# Binder notes: the last helix of a bacterial response regulator

The target surface covered here is mostly one face of a helix, from Glu110 to Arg129 of the target, with the nearby stretch Pro99 to Tyr102 and Ile108 at one end. It is mixed in character. Ile114, Ala115, Ile118 and Tyr121 offer greasy and aromatic surface, while Glu110, Asp111, Glu117 and Glu128 carry negative charge and Lys122, Lys124 and Arg129 positive charge. The target is a two-component system response regulator from Bacteria, a family typically switched by phosphorylation of an aspartate.

Target sequence: MSKAKIMIVEDEWITAEDIKMRLQALGYTVSSPASTGKEAIQKAKEDKPDLVLMDIVLKGEMDGIEAASQIHTCLDIPIIYLTAYADEKILDRAKITKPSGYIVKPFIDEDLKIAIEIALYKHKSEKERKD

Starting binder, a 65-residue minibinder: MEFKLESLEEALEDLKRYPSAEKIREFKKLIRLAFKRVKTEKDRKRLERIEREAERVEREYEASQ

All structures and binding outcomes below were computed, not measured in a laboratory.

The starting binder used its first two helices. On helix 1, Phe3 packed on the target's Tyr102, Leu8 on Ile118 and Ala11 on Tyr121, while Glu10 paired with Lys122. On helix 2, Phe27 and Leu30 covered Tyr121, and Arg37 formed a salt bridge with Asp111. Each mutant below was built on the running best at that point.

## Asp14→Glu

This mutation on helix 1 had a negligible predicted effect, and the running best stayed as it was. Asp14 had hydrogen-bonded to the target's Ser125 and formed a salt bridge with Arg129. Glu14 kept only the salt bridge. Both side chains are negatively charged, which probably explains why the pairing with Arg129 survived.

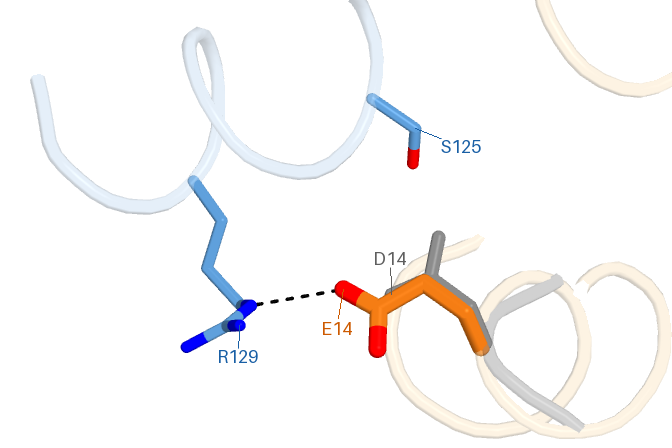
Asp14→Glu in close-up, with the old side chain in gray, the new one in orange and the target's Ser125 and Arg129 in blue. The close-ups each come from a single predicted structure, whose polar contacts are dashed; the text goes by what most predictions agree on, which may be fewer bonds.

## Glu53→Lys

Reversing the charge at position 53, on helix 3, was predicted to leave binding essentially unchanged, so the mutation was not carried forward. Neither Glu53 nor Lys53 had a steady contact with the target. The likely reason is simply distance from the interface.

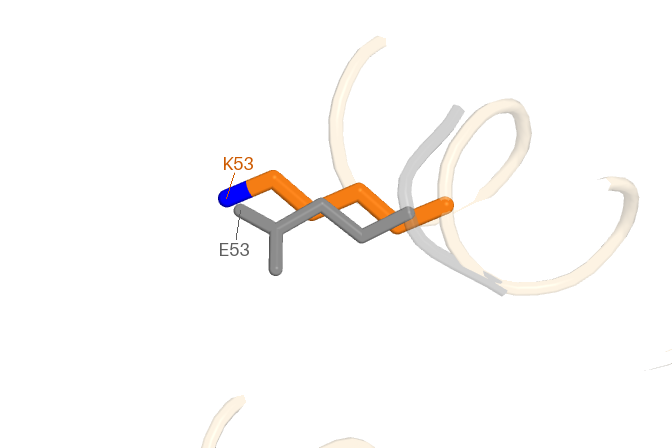
Glu53→Lys in close-up, with no target residue near enough to be drawn.

## Glu26→Tyr

The mutant with tyrosine at position 26, on helix 2, was expected to be a far weaker binder and was dropped. Glu26 had packed on the target's Tyr121. With Tyr26 the modelling gave no trustworthy binding pose, so its new contacts cannot be described. Tyrosine is much bulkier than glutamate, and a lack of room beside Tyr121 is one possible cause.

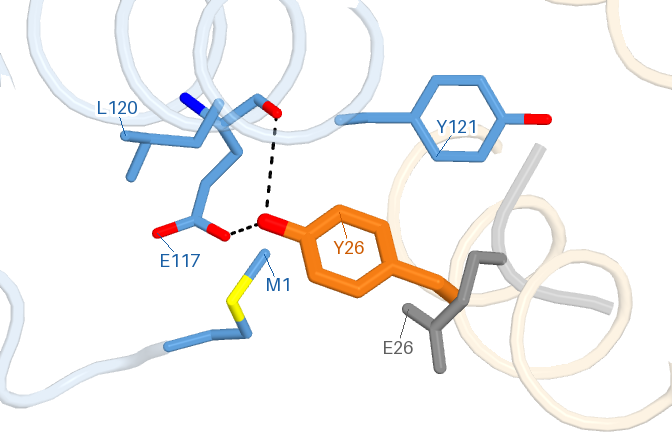
Glu26→Tyr in close-up, with the target's Met1, Glu117, Leu120 and Tyr121.

## Glu22→Gln

Removing the charge from residue 22, at the start of helix 2, brought no clear predicted gain or loss, and Glu22 was kept. It had formed a salt bridge with the target's Lys124 while sitting close to Glu128, a like charge. Gln22 made only a marginal contact with Lys124, but the binder's Glu26 now paired with that lysine. This replacement may have offset the lost salt bridge.

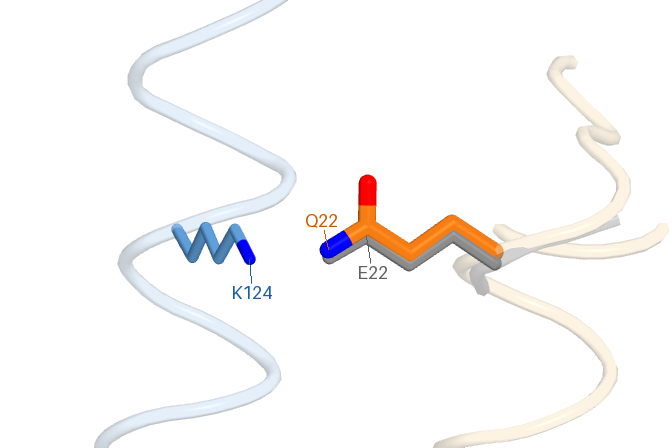
Glu22→Gln in close-up, with the target's Lys124.

## Leu15→Arg

Arginine at position 15 of helix 1 was predicted to diminish binding, and the running best was unchanged. Leu15 had only grazed the target's Tyr121, whereas Arg15 hydrogen-bonded to both Tyr121 and Ser125. Meanwhile, Asp14 and Lys23 lost their own hydrogen bonds to Ser125. The new polar contacts perhaps came at the expense of existing ones, though the contacts do not settle the matter.

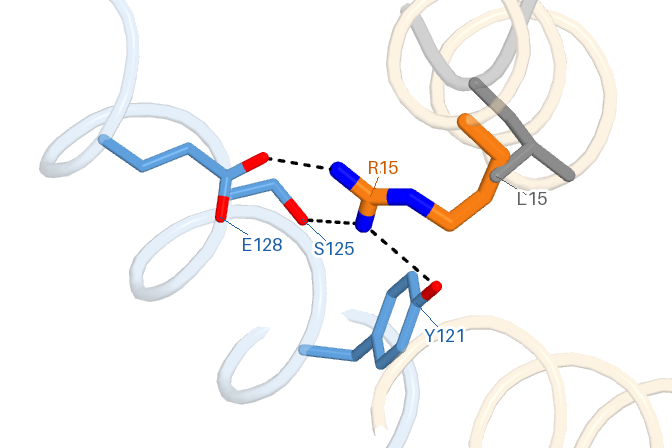
Leu15→Arg in close-up, with the target's Tyr121, Ser125 and Glu128.

## Lys23→Leu

With leucine at position 23, on helix 2, the mutant was expected to be a stronger binder, and it became the running best. Lys23 had hydrogen-bonded to the target's Tyr121 through its backbone and to Ser125. The backbone bond remained, and Leu23 packed on Tyr121, Ser125 and Glu128. A greasy side chain probably suits the aromatic surface of Tyr121 better than a charged one, even though Asp14 lost its hydrogen bond to Ser125.

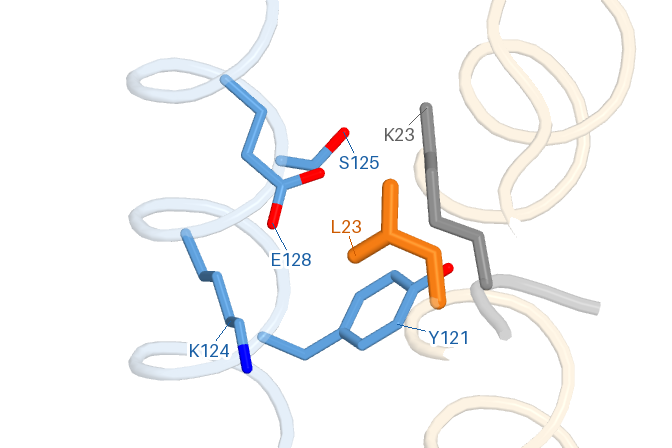
Lys23→Leu in close-up, with the target's Tyr121, Lys124, Ser125 and Glu128.

## Lys4→Met, Leu8→Asp, Glu10→Thr and Arg37→Lys

The predicted effect of these four mutations together was strongly negative, and none was kept. Before the change, Lys4 packed on the target's Asp111 and Ile114, Leu8 on Ile118 and Arg37 on Ile108. Glu10 paired with Lys122, and Arg37 with Asp111. The mutant had no reliable modelled pose. Placing a charged aspartate where leucine had met Ile118 is a plausible source of trouble, but the four effects cannot be separated.

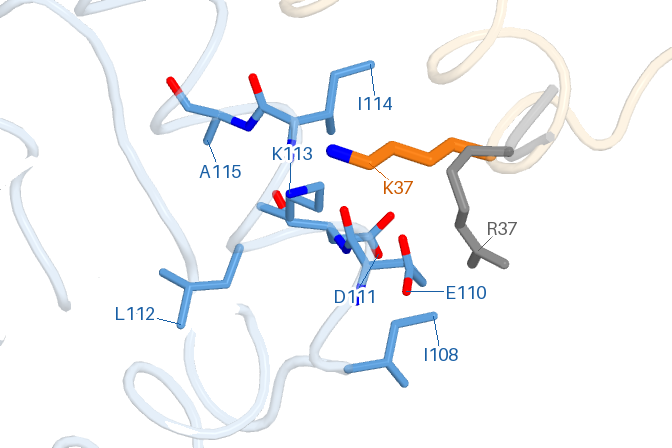
Arg37→Lys, with the variant laid onto the earlier design's pose, beside the target's Ile108, Glu110, Asp111, Leu112, Lys113, Ile114 and Ala115.

## Phe27→Leu

Trimming the aromatic residue at position 27 of helix 2 was predicted to make little difference, and Phe27 stayed. Both Phe27 and Leu27 packed on the target's Tyr121. Elsewhere, Phe3 gained contact with Ser100, and Lys4 with Ala115 and Ile118, while Leu23 let go of Glu128. Since both side chains are greasy, either could plausibly cover Tyr121.

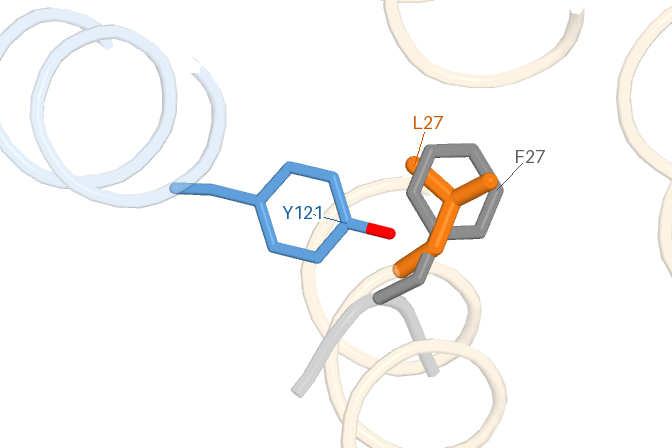
Phe27→Leu in close-up, with the target's Tyr121.

## Ser20→Lys

Lysine at position 20, in the loop between helices 1 and 2, was predicted to boost binding, and this mutant became the running best. Ser20 had scarcely met the target's Glu128. The side chain of Lys20 formed a salt bridge with Glu128 and also hydrogen-bonded to its backbone. Opposite charges probably account for the gain, because the contact shifts elsewhere matched those of the Phe27→Leu mutant, which brought no clear benefit.

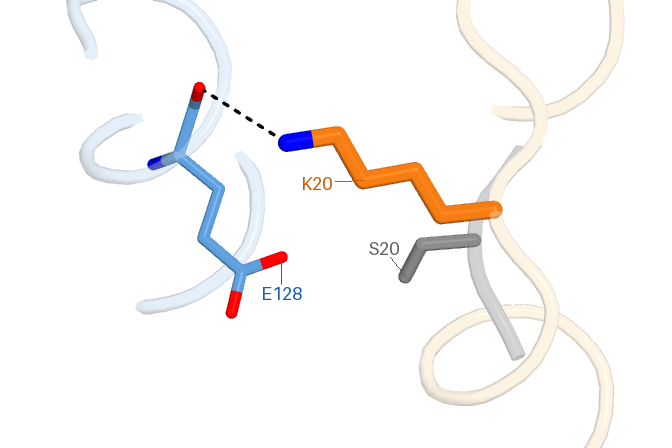
Ser20→Lys in close-up, with the target's Glu128.

## Leu8→Ile, Phe27→Met, Leu33→Asp and Arg37→Gly

This four-mutation design was expected to bind far more weakly, and all four changes were discarded. Leu8 had packed on the target's Ile118, Phe27 on Tyr121, and Leu33 on Ile114 and Glu117. Arg37 had packed on Ile108, Glu110 and Ile114 and paired with Asp111. No dependable pose emerged for the mutant. Asp33 would put negative charge near Glu117, and Gly37 has no side chain to pair with Asp111. Either could have contributed, but the blame cannot be divided.

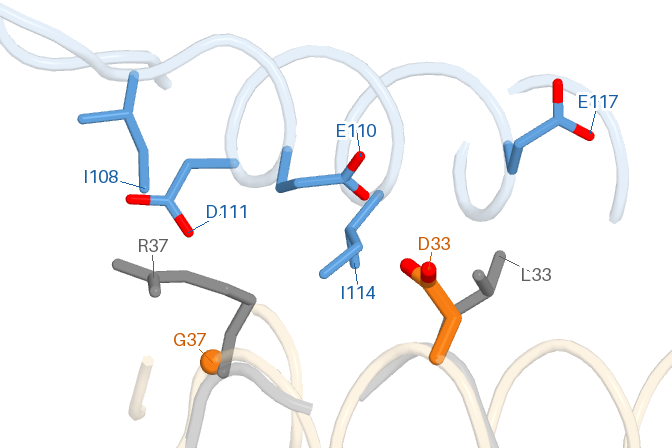
Arg37→Gly and Leu33→Asp, with the variant laid onto the earlier design's pose, beside the target's Ile108, Glu110, Asp111, Ile114 and Glu117.

## Lys4→Phe

Phenylalanine at position 4, near the start of helix 1, was predicted to bind about as well as lysine, so Lys4 was retained. Lys4 had packed on the target's Asp111, Ile114, Ala115 and Ile118. Phe4 kept all of these except Ile118, while the neighboring Phe3 exchanged Ser100 and Gly101 for Val104. The largely preserved packing is consistent with the small effect.

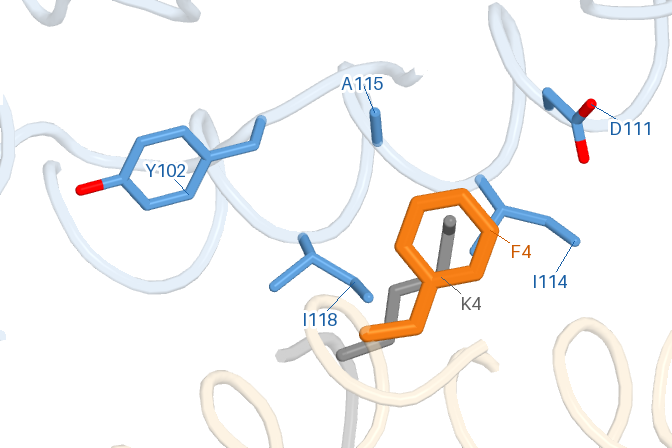
Lys4→Phe in close-up, with the target's Tyr102, Asp111, Ile114, Ala115 and Ile118.

## Glu26→Asp, Lys29→His, Ala34→Met and Lys36→Arg

Together, these four helix 2 mutations gave a predicted gain, and all were carried forward. Asp26 still packed on the target's Tyr121 but gave up Glu26's contacts with Lys124, including a salt bridge. Neither Lys29 nor His29 had a steady target contact. Ala34 had hardly reached Ile114, whereas Met34 packed on it, and Arg36 formed a salt bridge with Glu110 that Lys36 had not made. The larger greasy side chain and the new charge pair may both have helped, but no single mutation can claim the gain.

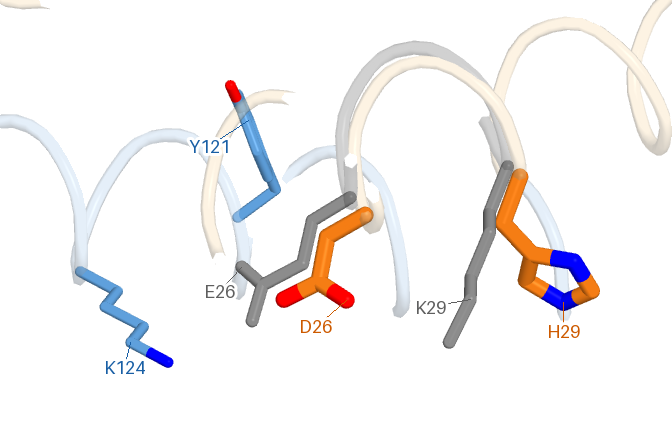
Glu26→Asp and Lys29→His in close-up, with the target's Tyr121 and Lys124.

## Phe3→Met, Leu8→Ala, Glu10→Ile and Asp26→Asn

This combination led to a large predicted loss, and the running best remained in place. Phe3 had packed on the target's Ser100, Gly101 and Tyr102, Leu8 on Ile118 and Asp26 on Tyr121, with Glu10 paired to Lys122. The mutant was modelled in a different pose, where Ala8 met the target's Trp13 and Asn26 hydrogen-bonded to Thr15. Met3 and Ile10 had no steady contact. Smaller or uncharged replacements may have loosened the original fit, though which one mattered is unknown.

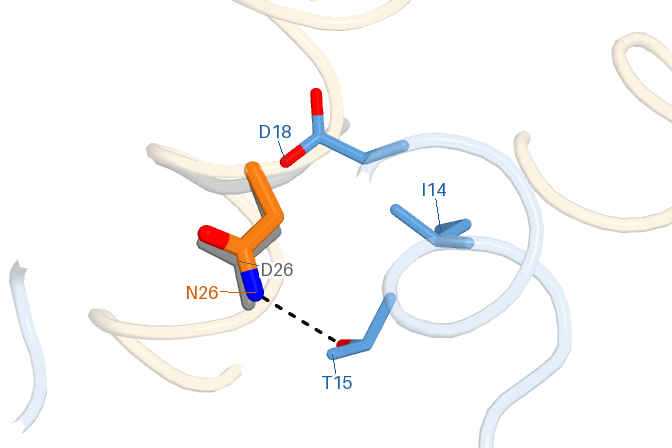
Asp26→Asn, with the old binder laid onto the new pose, beside the target's Ile14, Thr15 and Asp18.

## Leu8→Tyr, Leu15→Trp, Asp26→Val and Phe27→Val

The mutant carrying these four changes was expected to be a much weaker binder, and it was set aside. Leu8 had packed on the target's Ile118, Asp26 and Phe27 on Tyr121, and Leu15 had just touched Tyr121. Again, the modelling offered no pose to rely on. The bulk of Tyr8 and Trp15 may have been hard to fit, but the combination hides each mutation's share.

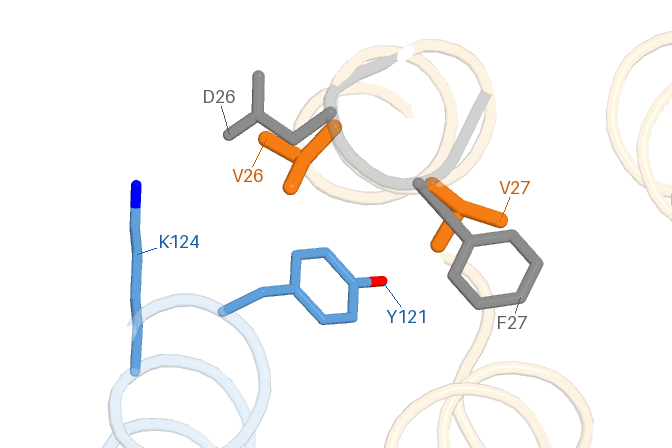
Asp26→Val and Phe27→Val, with the variant laid onto the earlier design's pose, beside the target's Tyr121 and Lys124.

## Lys4→Trp, Asp14→Ser, Leu15→Gln and Arg37→Lys

Binding was predicted to fall sharply with this set, and none of it was adopted. Trp4 kept the target's Ile114 but lost Ala115 and Ile118. Ser14 replaced Asp14's salt bridge with Arg129 by a hydrogen bond. Lys37 still paired with Asp111 and packed on Ile114, but lost Arg37's packing on Ile108 and Glu110. Gln15 touched Tyr121 as lightly as Leu15 had. The thinner set of contacts fits the loss, without showing which mutation drove it.

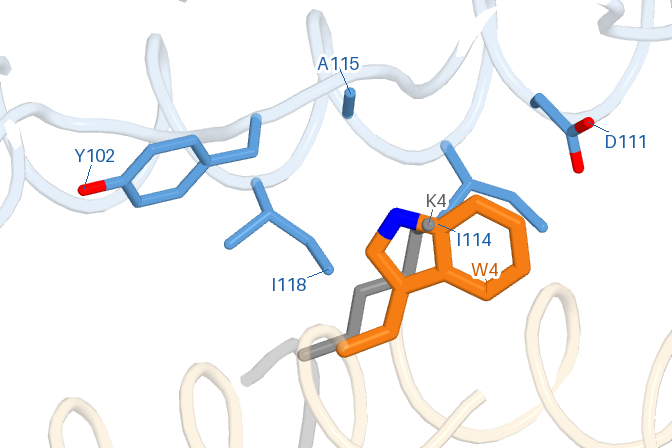
Lys4→Trp in close-up, with the target's Tyr102, Asp111, Ile114, Ala115 and Ile118.

## Lys4→Phe on the updated background

The earlier mutation, now made on the newer running best, was predicted to weaken binding, and Lys4 was kept. Phe4 packed on the same target residues as Lys4, namely Ile114, Ala115 and Ile118, and Leu33 even gained contact with Glu117. The contacts therefore do not explain the loss.

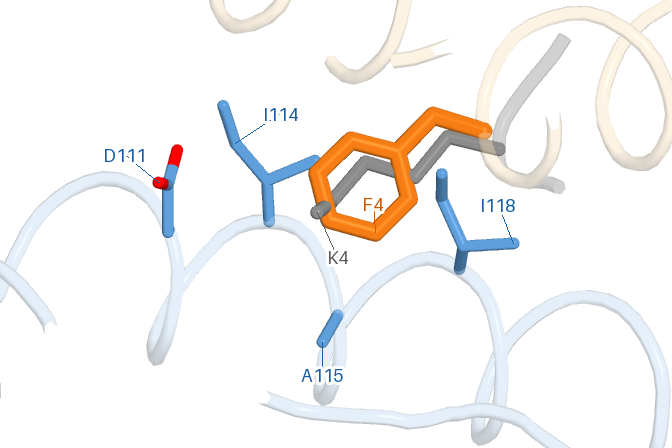
Lys4→Phe in close-up, with the target's Asp111, Ile114, Ala115 and Ile118.

## The final design

The overall best was the mutant that introduced Asp26, His29, Met34 and Arg36 on top of Leu23 and Lys20. It was predicted to bind far more strongly than the starting design.

Final binder: MEFKLESLEEALEDLKRYPKAELIRDFKHLIRLMFRRVKTEKDRKRLERIEREAERVEREYEASQ

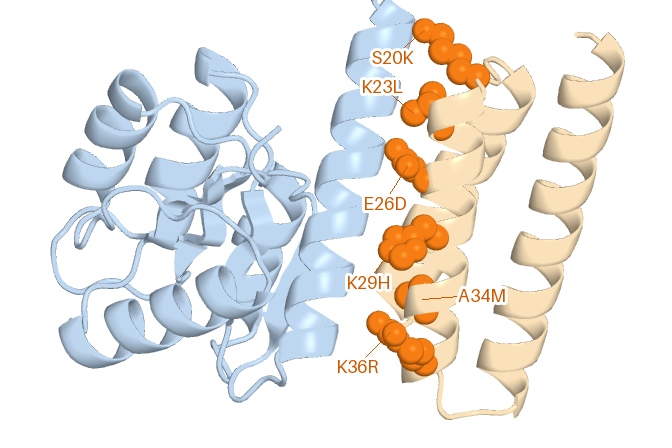
The whole final complex, with the target in pale blue, the binder in pale orange and the side chains that differ from the start as orange spheres.

## What this target wants from a binder

The predictions favor a greasy center with matched charges around it. Tyr121 is the main landmark, covered by Ala11, Leu23, Asp26, Phe27 and Leu30 of the binder. Leucine was favored over lysine at position 23, and position 27 accepted either phenylalanine or leucine. Position 26 calls for more care: tyrosine alone was strongly disfavored, while aspartate was accepted as part of a favorable set.

Toward the other end of the target helix, Leu8 meets Ile118, and Leu33 and Met34 meet Ile114. Every set that replaced Leu8 was predicted to do much worse, as was every set that replaced Arg37, which pairs with Asp111. Keeping both is the cautious choice, although neither was tested alone.

Around the rim, charge should oppose charge. Lys20 facing Glu128 has the clearest support. An acid at position 14 suits Arg129, with aspartate and glutamate about equal, and Arg36 facing Glu110 came with a favorable set. Glu22's pairing with Lys124 appears dispensable, since glutamine did about as well. Lys4 is best kept, as phenylalanine there ranged from neutral to unfavorable.

The predictions advise against arginine at position 15, even though it gained hydrogen bonds, and they give no reason to expect much from position 53, which lies away from the target. More contacts did not always mean stronger predicted binding.